# Antibody design against a Bacteroidota thioesterase

The target was a thioesterase from Bacteroidota: MSHKTPIQLRFKDMDALGHLNNANYLTFFELARIKYFRDTVGTEIDWNKDGMIIARATIDYKKPVYFNDTVCIYTSFLKMGTTSFELGYQLVREEKDGTETLVATGTSVIVCYNYKEKKPMAIPKSWIDKMAEN

The starting antibody Fv, numbered sequentially along each chain, was: VH: QVQLLESGGGLVQPGGSLRLSCAASGFDENSPWASWVRQAPGKGLEWVSGIIPLTGDTYYADSVKGRFTISRDNSKNTLYLQMNSLRAEDTAVYYCARGGWRENHPFVMAYWGQGTLVTVSS VL: QSVLTQPPSASGTPGQRVTISCSGSSSDIGDLVFSWYQQLPGTAPKLLIYKNKKRASGVPDRFSGSKSGTSASLAISGLQSEDEADYYCSADNLRTGIYVFGGGTKLTVL

All structures and binding changes here are computed predictions, not experimental observations.

## CDR-H2, CDR-H3 and CDR-L3

The first candidate swapped H:Tyr59 to Phe and L:Leu94 to Val (H: and L: mark the antibody's heavy and light chains; target residues have no prefix). H:Tyr59 had only grazed Lys79, while L:Leu94 had rested against Phe77, Met80 and Ala132. Versus the incumbent, the best design so far, this variant was predicted to be about as good a binder, and neither swap was kept. H:Phe59 made no lasting contact, and the shorter L:Val94 held Phe77 and Met80 but missed Ala132, suggesting that this last contact was dispensable.

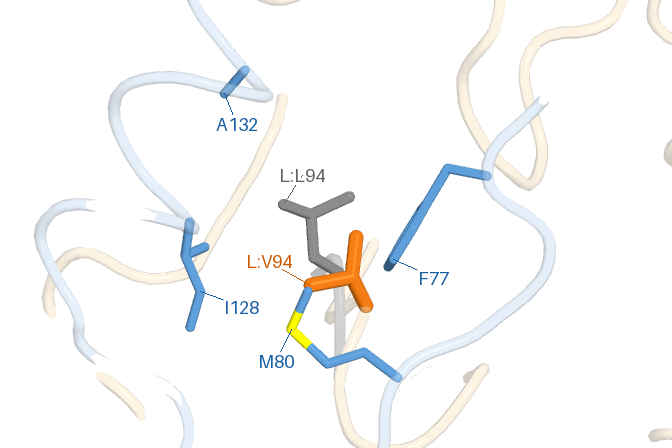
L:Leu94 to Val, with the old side chain in gray, the new one in orange and the target's Phe77, Met80, Ile128 and Ala132 in blue. Only one of the repeated predictions is pictured each time, with dashes for its possible hydrogen bonds; the text counts only contacts that most of the models share.

The next candidate changed H:His105 to Arg in CDR-H3, where the histidine had no stable contact with the target. Predicted binding strength was higher than for the incumbent, so this became the new incumbent. The arginine only brushed Ser76 and Ala132. Its long, flexible side chain may have helped it reach the surface, but such light contacts did not fully explain the gain.

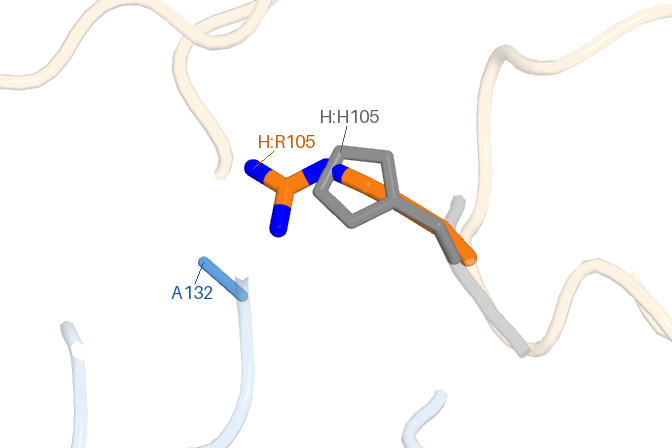
H:His105 to Arg, beside Ala132.

Then came L:Asp92 to Val, at a CDR-L3 position that made no persistent contact with the target. With this swap, the antibody was expected to bind less tightly, and the aspartate stayed. The valine did not engage the target either, but CDR-H3 contacts changed: H:Asn104 lost hydrogen bonds to Ser76 and the Phe77 backbone, while H:Arg102 gained a salt bridge to Glu100. The effect was probably indirect, perhaps through the shape of neighbouring loops.

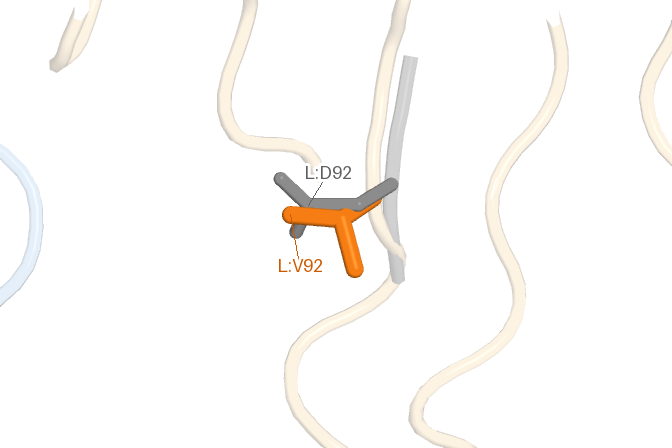
L:Asp92 to Val, with no target residue near enough to draw.

## The heavy chain along Ser76 to Leu78

One candidate combined H:Asp28 to Glu with H:Pro106 to Tyr. The aspartate had lain at the fringe, just touching Leu102, whereas the proline had nestled against Phe77 and Leu78. Introducing the pair was predicted to lower binding sharply, and both were discarded. No reliable bound arrangement emerged, so there were no new contacts to read. Exchanging a compact, loop-stiffening proline for a bulky aromatic ring was the more drastic change, but neither swap was tested alone.

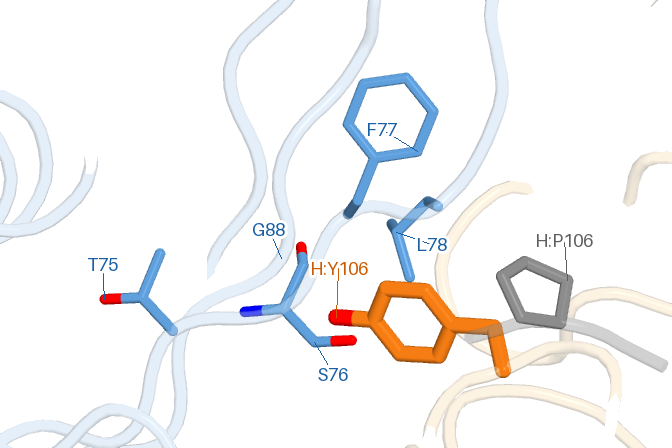
H:Pro106 to Tyr, laid onto the earlier design's pose near Ser76, Phe77 and Leu78.

Another candidate paired H:Asn30 to Leu with H:Pro32 to Leu in CDR-H1. The asparagine had skimmed Lys62, Gln90 and Thr105, and the proline Ser76 and Leu78. Versus the incumbent, this variant was modelled as the stronger binder, and both leucines were carried forward. H:Leu30 formed a hydrogen bond to Gln90 through its own backbone, and H:Leu32 settled against Ser76. The loop seemingly sat more snugly on the target's strands, though the credit could not be divided between the swaps.

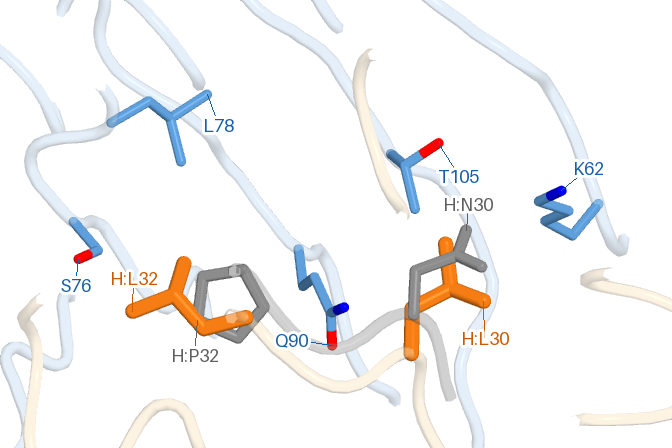
H:Asn30 to Leu and H:Pro32 to Leu, with Lys62, Ser76, Leu78, Gln90 and Thr105.

## The light chain at Met1, Phe77 and Met80

In the light chain, L:Tyr50 to Trp was tried together with L:Leu94 to Asn. The framework tyrosine had hydrogen-bonded to the backbone of Met1, and the leucine had leaned on Phe77 and Met80. Computed binding strength was far lower than for the incumbent, and neither swap survived. L:Trp50, lacking the tyrosine hydroxyl, lost its hold on the target. L:Asn94 still met Phe77 and Met80, but offered a polar amide to two hydrophobic side chains. Either change could have been costly.

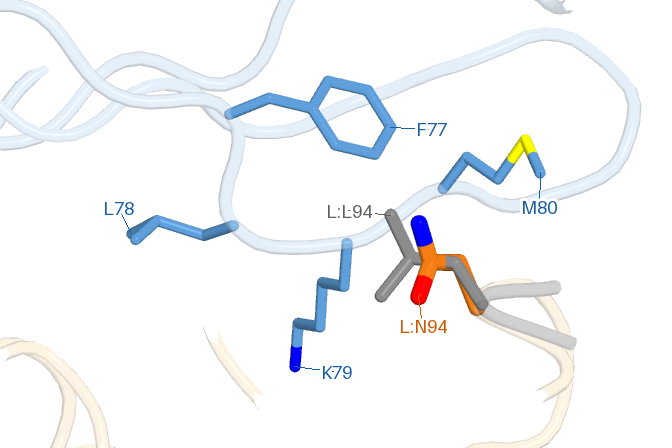
L:Leu94 to Asn, near Phe77, Leu78, Lys79 and Met80.

The following candidate made a single swap, L:Leu94 to Ile, at the same contact with Phe77 and Met80. With isoleucine, the antibody was expected to bind more tightly, and it took over as incumbent. L:Ile94 kept both partners and added Ile128. Nearby, H:Arg105 now lay against Phe77 and hydrogen-bonded to the Ala132 backbone. Isoleucine is the same size as leucine but branches closer to the backbone, so the gain probably came from a better fit to this hydrophobic patch.

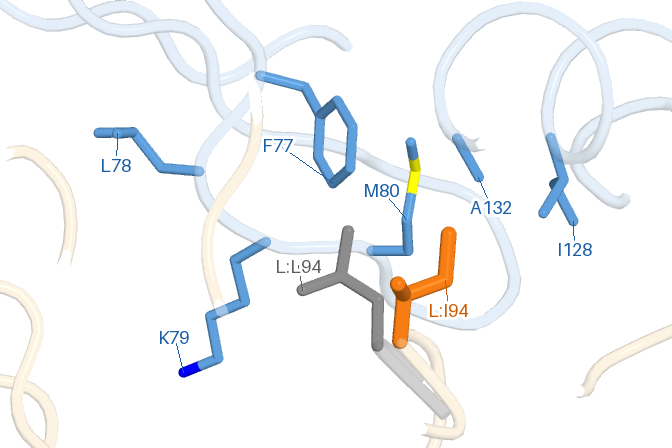
L:Leu94 to Ile, with surrounding residues including Phe77, Met80, Ile128 and Ala132.

## CDR-H3 between Phe77 and Ala132

The swap H:Arg105 to Ile replaced the residue that now spanned Phe77 and the Ala132 backbone. Introducing it was predicted to lower binding greatly, so the arginine remained. The variant could not be placed on the target with any confidence. A short, branched hydrocarbon side chain cannot donate a hydrogen bond and presumably lacked the reach as well.

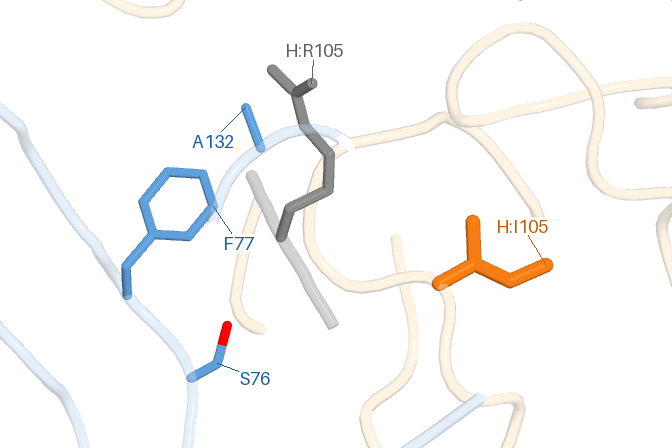
H:Arg105 to Ile, laid onto the earlier design's pose beside Ser76, Phe77 and Ala132.

Next, H:Arg105 to His put the starting residue back at the same contact with Phe77 and Ala132. Versus the incumbent, this variant was predicted to be the weaker binder, and it was set aside. The histidine only glanced off Ser76 and Phe77, and neighbouring H:Asn104 lost its bond to the Thr75 backbone. Histidine can donate hydrogen bonds, but it was probably too short to reach Ala132.

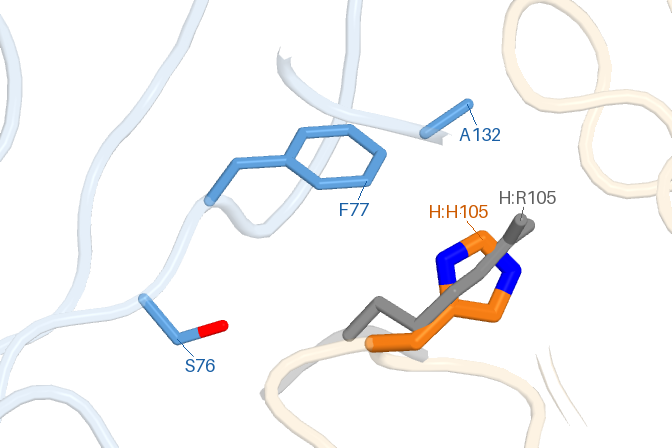
H:Arg105 to His, beside Ser76, Phe77 and Ala132.

With H:Arg105 to Phe, an aromatic ring replaced the side chain touching Phe77 and Ala132. Modelled binding strength fell far below the incumbent's, and the swap was rejected. The ring pressed against both residues but offered no hydrogen bond. Elsewhere, the L:Asp31 salt bridge to Lys125 and the L:Asn52 hydrogen bond to Glu133 disappeared. Filling the space was apparently no substitute for arginine's flexible stem and charged, hydrogen-bonding tip.

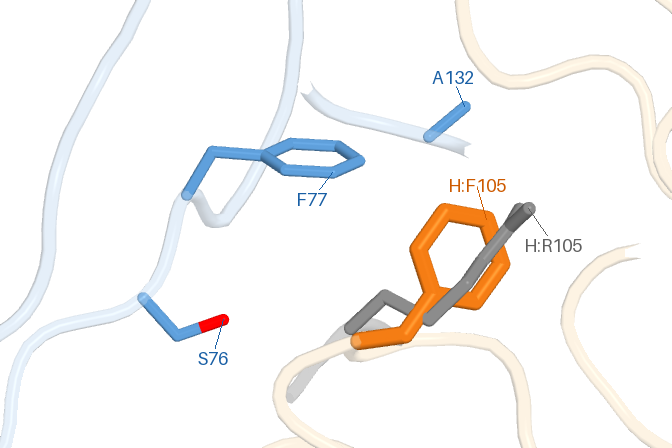
H:Arg105 to Phe, beside Ser76, Phe77 and Ala132.

## CDR-H1 and the Phe77 patch

In CDR-H1, H:Glu29 to Gln removed a negative charge that had sat close to the target's own Glu100. With glutamine, the antibody was expected to bind about as tightly, so the incumbent stood. H:Gln29 hydrogen-bonded to Glu100 and touched Tyr74 and Val92, while L:Arg95 lost its bond to the Gly81 backbone. The local chemistry looked more favorable, but the repulsion may have been mild, or the changes may have cancelled.

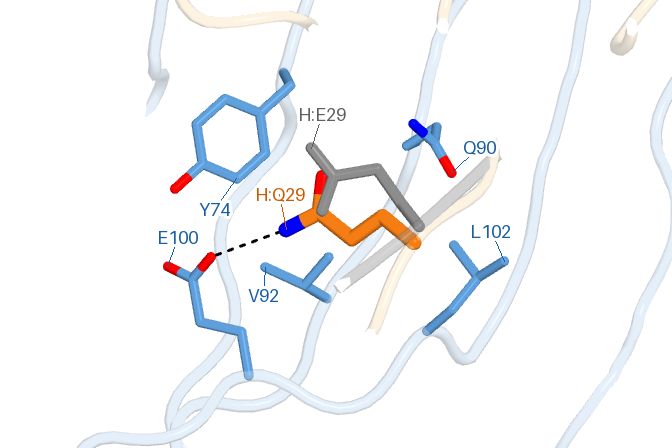
H:Glu29 to Gln, with Tyr74, Gln90, Val92, Glu100 and Leu102.

The swap H:Leu32 to Glu placed a charge where leucine had been covering Ser76 and Leu78. Introducing it was predicted to lower binding steeply, and the leucine was retained. The antibody shifted on the target, leaving H:Glu32 in a salt bridge with Lys62 but also close to negatively charged Asp60. H:Leu30 lost its bond to Gln90, and H:Ile52 left Leu78. Burying a carboxylate beside Leu78 was likely too costly, and the new salt bridge apparently did not compensate for the displacement.

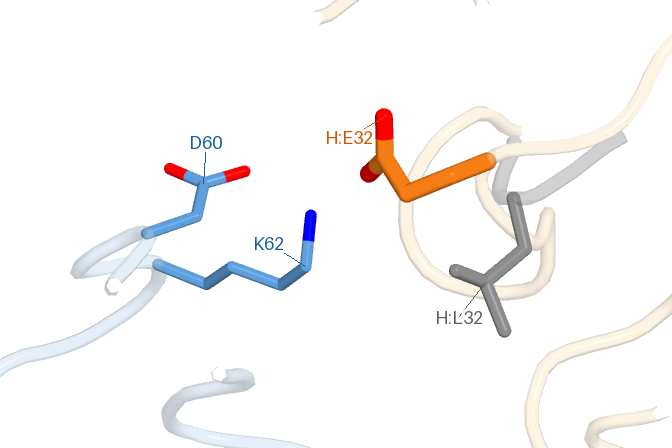
H:Leu32 to Glu, with the old binder laid onto the new pose near Asp60 and Lys62.

A further candidate joined H:Arg105 to Tyr with L:Ile94 to Leu. The arginine had contacted Phe77 and the Ala132 backbone, and the isoleucine Phe77, Met80 and Ile128. Versus the incumbent, the variant was computed to be the weaker binder, and both swaps were dropped. H:Tyr105 touched only Ala132, without the hydrogen bond, and L:Leu94 only Phe77. Both losses plausibly mattered, although the contacts did not explain why this pair fared less badly than H:Phe105 alone.

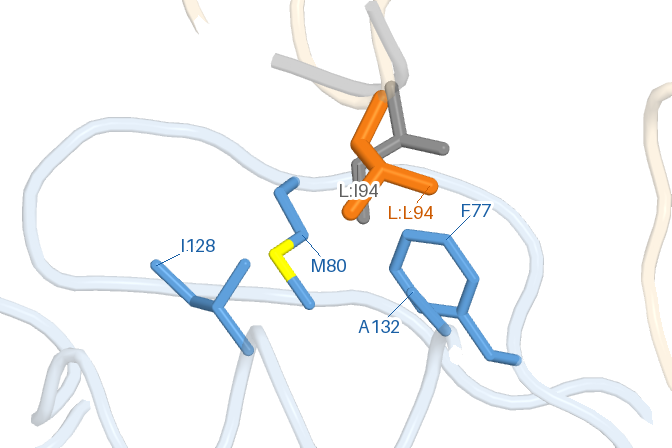
L:Ile94 to Leu, with Phe77, Met80, Ile128 and Ala132.

The swap H:Leu32 to Ile changed the shape of the side chain lying on Ser76 and Leu78. Predicted binding strength was roughly level with the incumbent's, which stayed in place. H:Ile32 kept Ser76 and gave up Leu78, which H:Leu54 picked up instead. Hydrophobic character seemed to matter more here than exact branching.

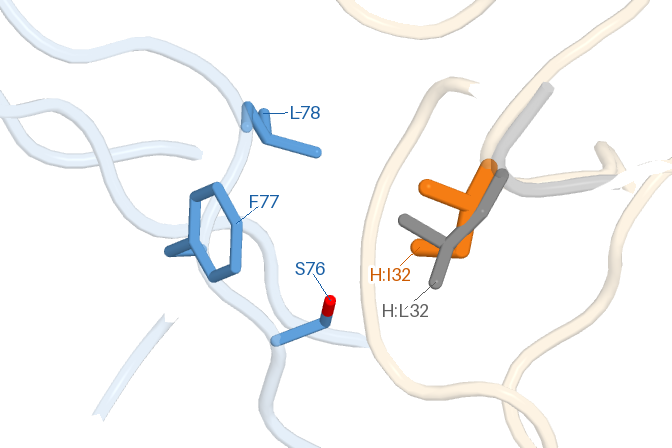
H:Leu32 to Ile, beside Ser76, Phe77 and Leu78.

## The whole interface

The best design overall carried H:Asn30 to Leu, H:Pro32 to Leu, H:His105 to Arg and L:Leu94 to Ile. It was predicted to bind far better than the starting antibody, with a confidently modelled interface.

Its sequence was: VH: QVQLLESGGGLVQPGGSLRLSCAASGFDELSLWASWVRQAPGKGLEWVSGIIPLTGDTYYADSVKGRFTISRDNSKNTLYLQMNSLRAEDTAVYYCARGGWRENRPFVMAYWGQGTLVTVSS VL: QSVLTQPPSASGTPGQRVTISCSGSSSDIGDLVFSWYQQLPGTAPKLLIYKNKKRASGVPDRFSGSKSGTSASLAISGLQSEDEADYYCSADNIRTGIYVFGGGTKLTVL

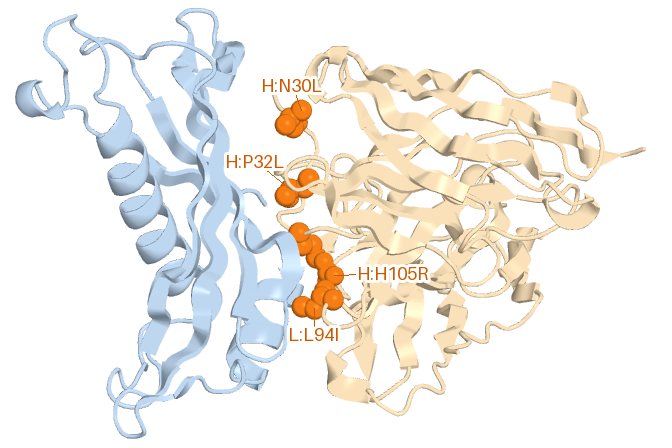
The final complex, with the target pale blue, the antibody pale orange and the side chains that differ from the start as orange spheres.

## What the target wants

The predictions favored a binder that covered the target from Tyr74 to Met80 and reached the adjacent helix. Around Phe77, they preferred isoleucine at L:94, extending to Met80 and Ile128, and arginine at H:105, reaching the Ala132 backbone. Over Ser76 and Leu78, they favored leucine or isoleucine at H:32, alongside H:Leu30 with its backbone bonded to Gln90. H:29 accepted glutamate or glutamine.

H:Trp101 spread across the strands from Tyr74 to Ser76 and Gly88 to Gln90, while salt bridges joined H:Asp57 to Lys79, L:Asp31 to Lys125 and L:Lys67 to Glu133. These antibody positions were never varied, so their importance remained an inference.

The predictions argued against a negative charge at H:32, against isoleucine, histidine or phenylalanine at H:105, and against valine at L:92, despite its lack of direct contact. Less certainly, since the evidence came from paired swaps, they favored keeping H:Pro106 and L:Tyr50 and avoiding a polar side chain at L:94.